# Mutating a nanobody against a blue copper domain protein

The target is a blue (type 1) copper domain-containing protein from a Marinimicrobia bacterium.

Target sequence: MISHLEFKLKIFFYFLLIFLFSCDNDDNNDYINSDFIVNVGSYYYNPQHLEIELGQSVRWINSSGFHDVEITSGPISFYLDACSGSCVIGAYTFNQLGTYNYICSISNHAQQGMIGSITVVENIDN

Starting nanobody (numbered sequentially, not by an antibody scheme): DVQLVESGGGLVQPGGSLRLSCAASESISSLPLMAWYRQGPGEQRELVAVIQRSGSTYYADSVKGRFTISRDNAKNMVYLLMSNLRPEDTAVYYCNRNDNSPWGQGTQVTVSS

Backbone model:
Amino acid sequence: MISHLEFKLKIFFYFLLIFLFSCDNDDNNDYINSDFIVNVGSYYYNPQHLEIELGQSVRWINSSGFHDVEITSGPISFYLDACSGSCVIGAYTFNQLGTYNYICSISNHAQQGMIGSITVVENIDN
Amino acid sequence: DVQLVESGGGLVQPGGSLRLSCAASESISSLPLMAWYRQGPGEQRELVAVIQRSGSTYYADSVKGRFTISRDNAKNMVYLLMSNLRPEDTAVYYCNRNDNSPWGQGTQVTVSS
Repeated sequence: MISHLEFKLKIFFYFLLIFLFSCDNDDNNDYINSDFIVNVGSYYYNPQHLEIELGQSVRWINSSGFHDVEITSGPISFYLDACSGSCVIGAYTFNQLGTYNYICSISNHAQQGMIGSITVVENIDN
Repeated sequence: DVQLVESGGGLVQPGGSLRLSCAASESISSLPLMAWYRQGPGEQRELVAVIQRSGSTYYADSVKGRFTISRDNAKNMVYLLMSNLRPEDTAVYYCNRNDNSPWGQGTQVTVSS
């Protein structure tokens, strides 16, 4: 027999969690105000490996050369168009847990070590 | 895998024009990008031009303003229009996707000076 107190506490917890998640303001159009920056140059992503929380966003900023972002494995595949010189390659808001491995798909850049990863974990405030 | 066949190379005088073609064995409309590369005698293969699925293009500085990349998704073709050719454009030209896919035979372009 489930106690009515335990049931009320569980329902209250679900409503509280729903309100907390509803207040997240990250979305895919936060191109300028991303939570994290990955710096891009010849033949690097910095940081190369980045851990973020569910719902956070990443922006790739290019300083030189012609570089893109192609997800090669992960929960979802996406592609950010290459740009040349000082430019923003793109941004992405991550709404699925897991590790996204990516490369620069230009020429032989991946063979020269231009690879990276994003690991999306559960939010810290749980 | 998509198979790619390059054609349209040949011997041309300086200042001349050529159009290279790349025929794909299957649809290219879903690929993130298509590119042209070239390799001169004793040189490493270098990127020449890129066309992305969005339609945006990139050109190496050495060919900017002289070469134009385009594609025809209905025909599964990628083109490289080369104008005002120079002796330093002499190379074997290859098309490829955006990864480390196997290279084809390419098409020889020779600009005689």

All structures and outcomes here are computed from predicted binding interfaces, and none is measured.

## Trial 1: S54T

With S54T in the binder's CDR2, predicted affinity falls. Ser54 hydrogen-bonds to the target's Asp81, whereas the threonine variant cannot be placed reliably on the target. Threonine keeps the hydroxyl but adds a methyl group close to the backbone, so crowding is a possible cause. The starting design remains the incumbent, meaning the best so far.

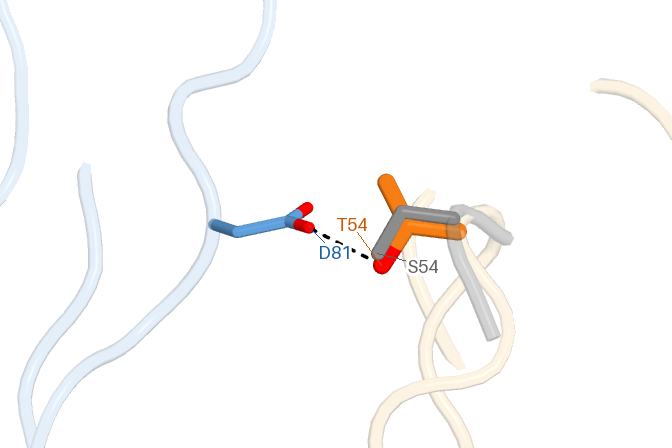
S54T beside the target's Asp81, with the old side chain in gray, the new one in orange and the target in blue. These views use one predicted model apiece and draw its polar contacts as dashes; a bond that most other predictions lack is treated as absent in the text.

## Trial 2: Q52H

Q52H, also in CDR2, is strongly disfavored by the calculation. The binder's Gln52 hydrogen-bonds to the target's Tyr79 and Ala82 backbone while resting against Asp81 and Ala82. Histidine can form hydrogen bonds too, but its rigid ring may not reproduce the reach of a flexible amide. The variant has no dependable binding geometry to check this against, and Gln52 stays.

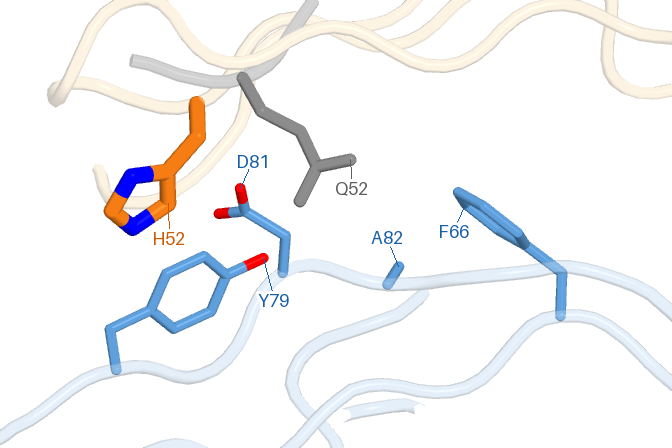
Q52H with target residues Phe66, Tyr79, Asp81 and Ala82.

## Trial 3: S54L

Leucine at CDR2 position 54, S54L, is expected to hurt badly. It removes the hydroxyl that bonds to the target's Asp81, and the model finds no convincing arrangement of the complex. Together with the threonine result, this suggests that the site prefers a small polar residue, so serine is kept.

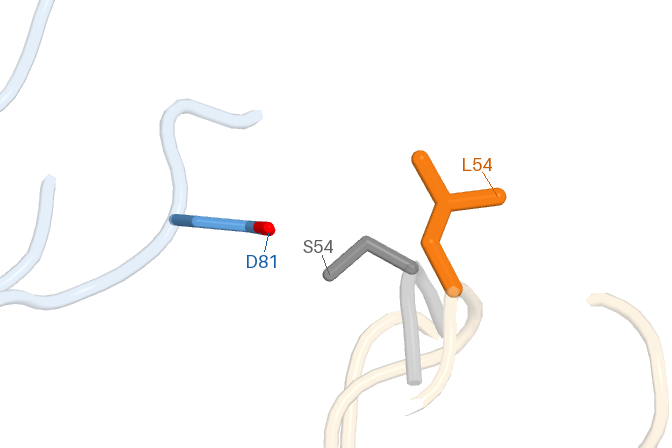
S54L laid onto the earlier design's pose, next to the target's Asp81.

## Trial 4: Y58W

The CDR2 mutation Y58W leaves predicted affinity about the same. The binder's Tyr58 lies against the target's Phe66 and Ser84, while tryptophan keeps only Phe66. A larger aromatic surface may make up for the missing contact, but it brings no clear advantage, and the incumbent keeps tyrosine.

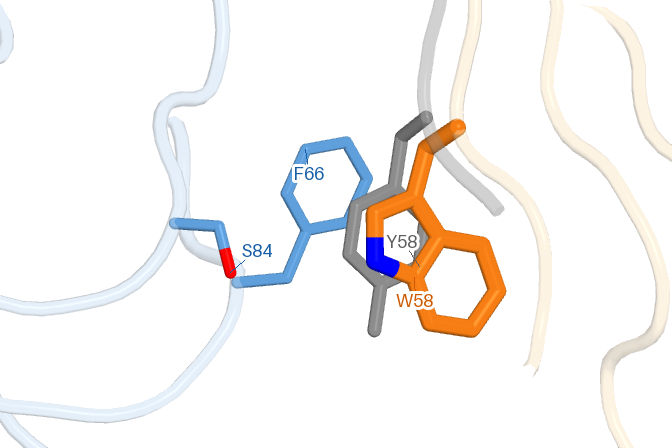
Y58W alongside the target's Phe66 and Ser84.

## Trial 5: D99W

D99W in CDR3 is favored by the calculation. Asp99 has no consistent partner on the target, whereas Trp99 lies against the target's Ser107 and Asn108 and hydrogen-bonds to Gln111. An indole offers both a broad face and an NH donor, which plausibly suits this polar, uncharged patch. The variant becomes the incumbent.

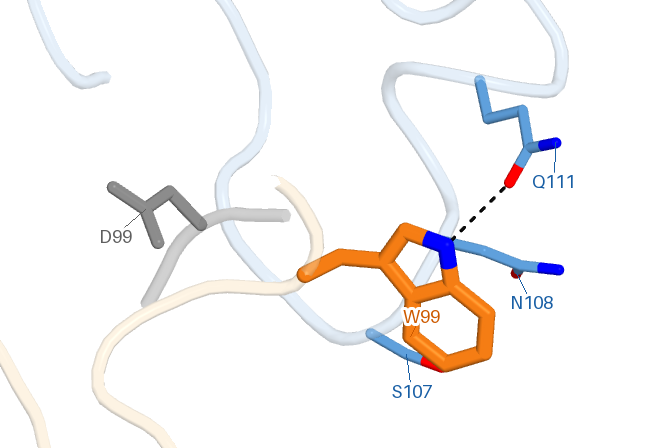
D99W with the target's Ser107, Asn108 and Gln111.

## Trial 6: P32H

Predicted affinity rises with P32H in CDR1. Proline contacts the target's Tyr79, and histidine keeps that contact while also reaching Glu70. A polar aromatic ring is a reasonable neighbor for both a tyrosine and a carboxylate, although releasing proline's backbone constraint could also contribute. His32 is carried forward with Trp99.

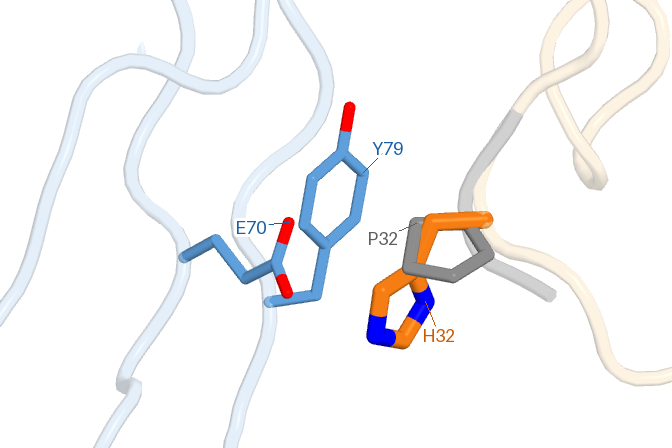
P32H near the target's Glu70 and Tyr79.

## Trial 7: V50G

V50G in CDR2 is far inferior to the incumbent by the score. Valine sits against the target's Phe66, and glycine makes no lasting contact. The binder's Leu47 picks up Phe66, but its Gln52 loses both packing and the backbone hydrogen bond at the target's Ala82. Val50 stays, and probably matters both for covering Phe66 and for positioning nearby residues.

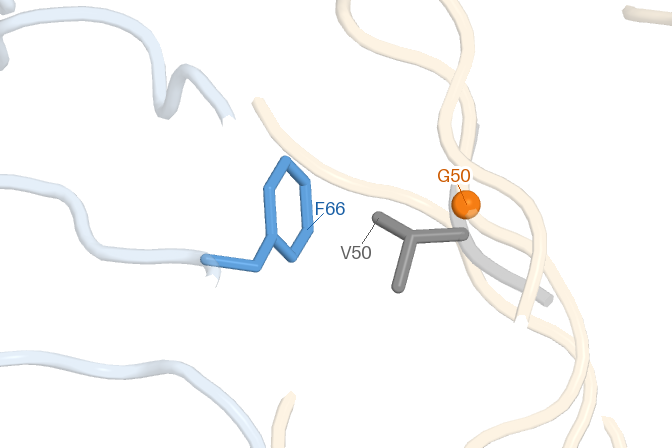
V50G next to the target's Phe66.

## Trial 8: S56N

The calculation is essentially indifferent to S56N in CDR2. Ser56 has no stable contact with the target, and asparagine only grazes the target's Asp81. Such a marginal touch seems to add nothing useful, so the incumbent is unchanged.

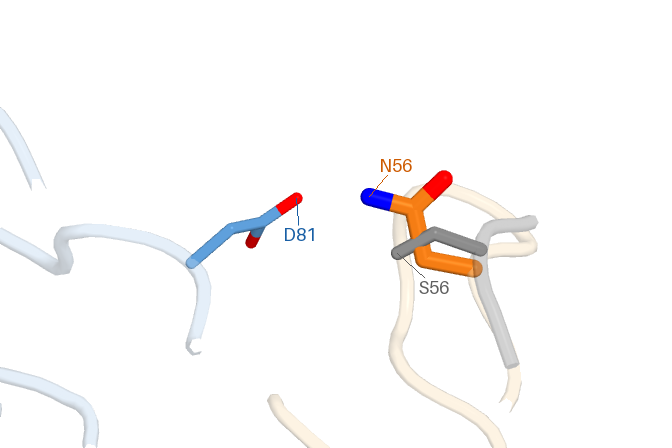
S56N and the target's Asp81.

## Trial 9: W99T

With W99T in CDR3, predicted affinity falls sharply. In the incumbent, Trp99 spreads across the target's Ser107, Asn108 and Gln111. Threonine instead touches Ser105 and hydrogen-bonds to the Ser107 backbone, while the binder's Asn98 gains a hydrogen bond to the target's Glu70. These new bonds apparently cannot replace the coverage of the large ring, and Trp99 is retained.

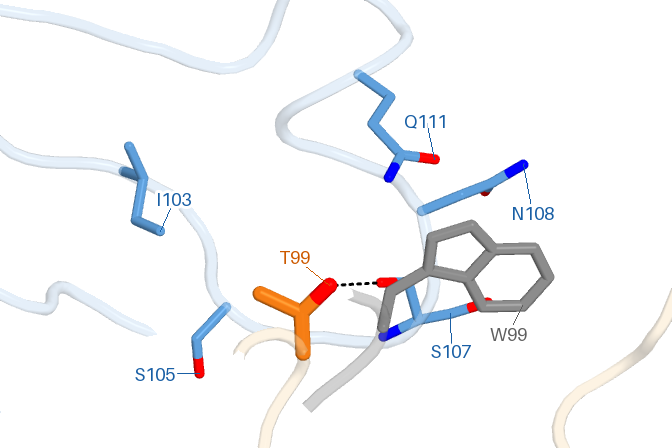
W99T among target residues Ile103, Ser105, Ser107, Asn108 and Gln111.

## Trial 10: Y58R

The calculation heavily disfavors Y58R in CDR2. Tyrosine rests on the target's Phe66 and Ser84, but with arginine the nanobody's placement becomes uncertain. A flexible, charged side chain is presumably a poor substitute for an aromatic ring beside phenylalanine. The mutation is dropped.

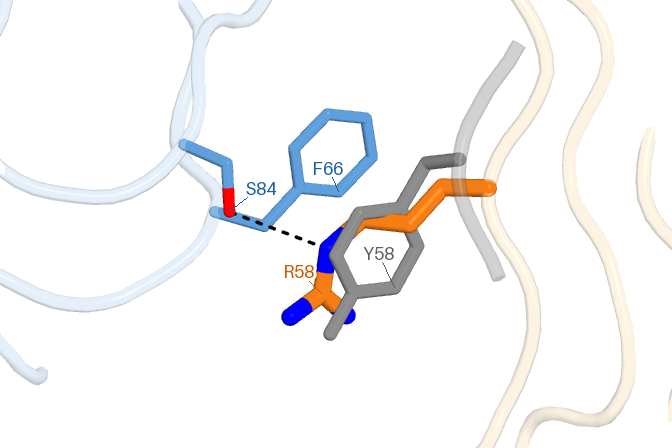
Y58R with the target's Phe66 and Ser84.

## Trial 11: Q52K

Q52K in CDR2 is expected to hurt a great deal. Gln52 hydrogen-bonds to the target's Tyr79 and Ala82 backbone, whereas the lysine variant yields no trustworthy complex. Lysine might look attractive near the target's Asp81, but its side chain can only donate hydrogen bonds. Since histidine also fares poorly, the particular shape and bonding pattern of glutamine probably matter, and it stays.

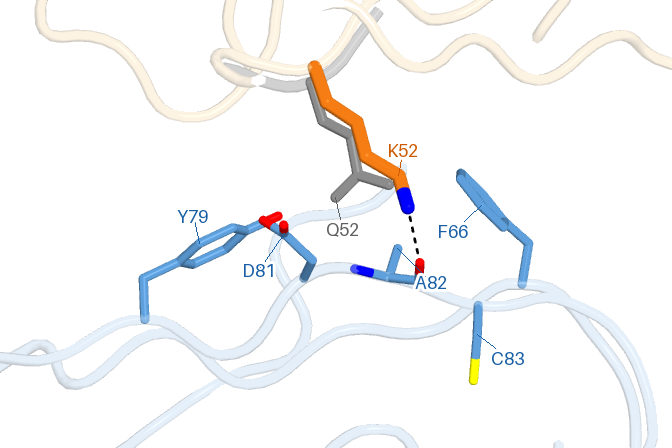
Q52K with target residues Phe66, Tyr79, Asp81, Ala82 and Cys83.

## Trial 12: S56L

The CDR2 variant S56L is inferior by the score. Where serine makes no persistent contact, leucine just brushes the target's Asp81. Asparagine does the same without a penalty, so the cost may come from leaving a hydrophobic group near a carboxylate with little to bury it. Ser56 is kept.

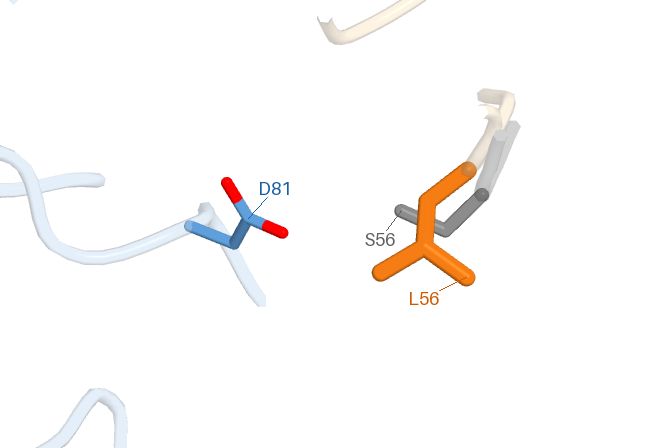
S56L beside the target's Asp81.

## Trial 13: L33H

L33H in CDR1 is expected to help. Leucine only skims the target's Asp68, Tyr79, Ser105 and Ile106, while histidine hydrogen-bonds to Ser105 and settles against Ile106. Elsewhere, the binder's Gln52 gains contact with the target's Phe66, and Ser54 loses its hydrogen bond to Asp81.

The gain likely comes from trading loose contacts for well-defined ones in a largely polar patch. It also suggests that the Ser54 bond is dispensable, so small size may be what counts there. His33 joins His32 and Trp99 in the incumbent.

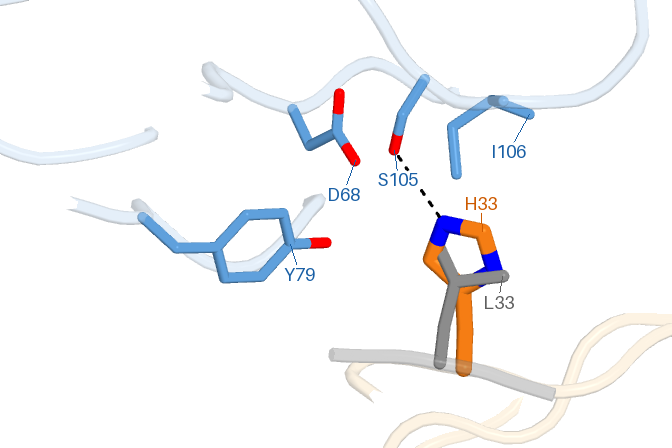
L33H with the target's Asp68, Tyr79, Ser105 and Ile106.

## Trial 14: W99D

W99D restores the original CDR3 residue, and predicted affinity falls. Aspartate still touches the target's Ser107 and Asn108 and adds a backbone-to-backbone hydrogen bond with Ser107, but tryptophan's bond to Gln111 is gone.

Other binder residues adjust. Arg97 forms a salt bridge with the target's Glu70, Ser54 regains its bond to Asp81, and His33 swaps its hydrogen bond to Ser105 for simple packing. Leu47 and Gln52 lose their contacts with the target's Ser107 and Phe66, respectively. The added polar interactions apparently do not cover the losses, and Trp99 stays.

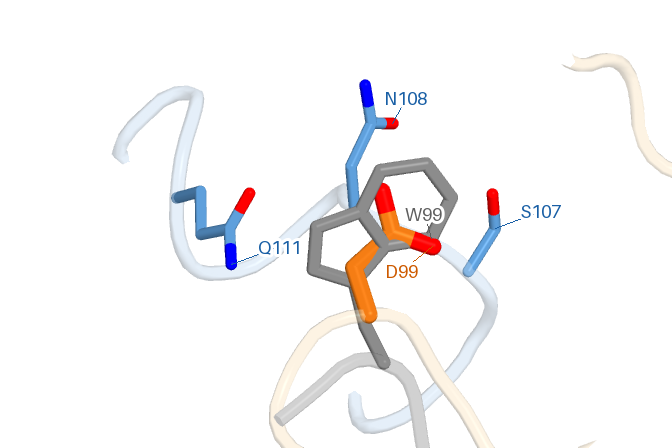
W99D near the target's Ser107, Asn108 and Gln111.

## Trial 15: Y58I

By the score, Y58I in CDR2 is much inferior to the incumbent. Isoleucine keeps the target's Phe66 but loses Ser84. The binder's His32 gains contact with Glu70 on the target, while Leu47 comes off Ser107 and Gln52 comes off Phe66. Tryptophan also misses Ser84 at no clear cost, so the likelier problem is the loss of a flat aromatic ring. The incumbent stands.

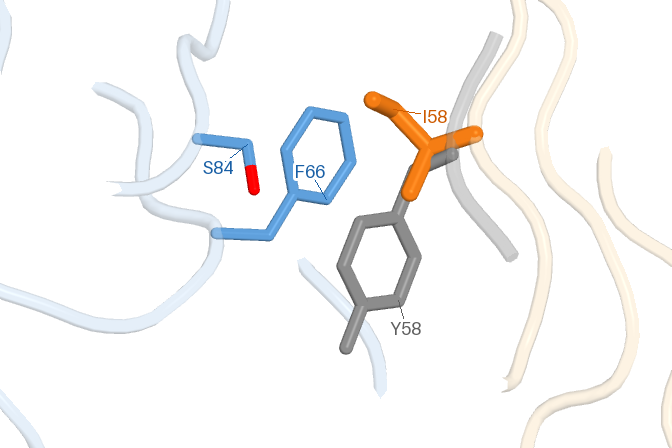
Y58I beside the target's Phe66 and Ser84.

## Trial 16: Y58P

Predicted affinity drops steeply with Y58P in CDR2. Proline touches the target's Phe66 but not Ser84. The binder's His33 loses its hold on the target's Ile106 and keeps only packing in place of its hydrogen bond to Ser105, although Ser54 bonds to Asp81 again. Proline lacks both an aromatic ring and a backbone NH, so it may disturb the local structure as well as the packing. Tyr58 is retained.

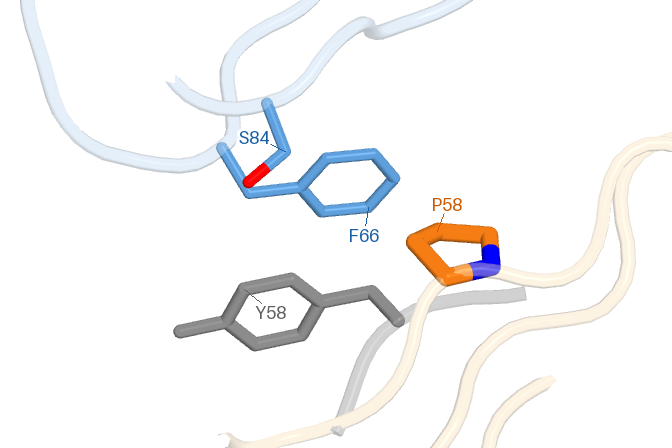
Y58P with target residues Phe66 and Ser84.

## The resulting design

The best design overall carries P32H, L33H and D99W. It is far superior to the start by the score, and its interface is predicted with confidence.

Final sequence: DVQLVESGGGLVQPGGSLRLSCAASESISSLHHMAWYRQGPGEQRELVAVIQRSGSTYYADSVKGRFTISRDNAKNMVYLLMSNLRPEDTAVYYCNRNWNSPWGQGTQVTVSS

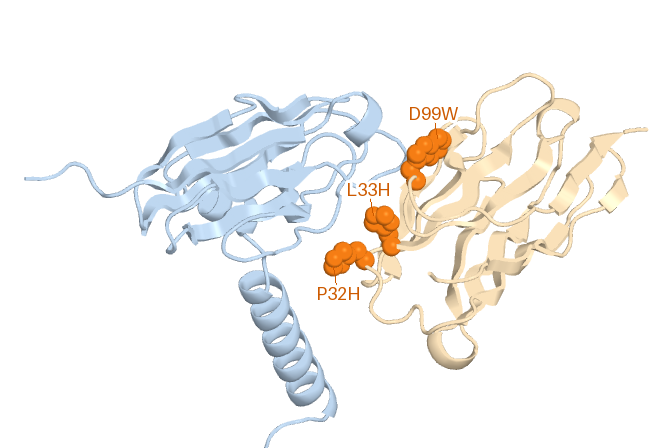
The whole final complex, with the target in pale blue, the binder in pale orange and the side chains that differ from the start as orange spheres.

## What this target wants from a binder

Around the target's Phe66, the predictions favor hydrophobic packing from the binder's Val50 and an aromatic ring at position 58, where tyrosine and tryptophan do about equally well. They favor glutamine at 52, which touches Phe66 and hydrogen-bonds to the target's Ala82 backbone. At the edge of the interface, position 54 does best as a small serine, and 56 accepts serine or asparagine.

Along the target's stretch from Ser105 to Gln111, the preference is for rings that both pack and hydrogen-bond. The binder's His33 engages Ser105 and Ile106, and its Trp99 spans Ser107, Asn108 and Gln111. Framework residues Tyr37 and Leu47 also meet Ser107, and Asn100 in CDR3 bonds to Gln111, though these positions are untested. Histidine is also favored at binder position 32, against the target's Tyr79. Its contact with Glu70 comes and goes and is absent from the final model.

The predictions argue against glycine at 50, histidine or lysine at 52, added bulk at 54, leucine at 56, nonaromatic residues at 58 and small polar residues at 99. In these models, extra hydrogen bonds or a salt bridge do not make up for removing a well-placed aromatic side chain.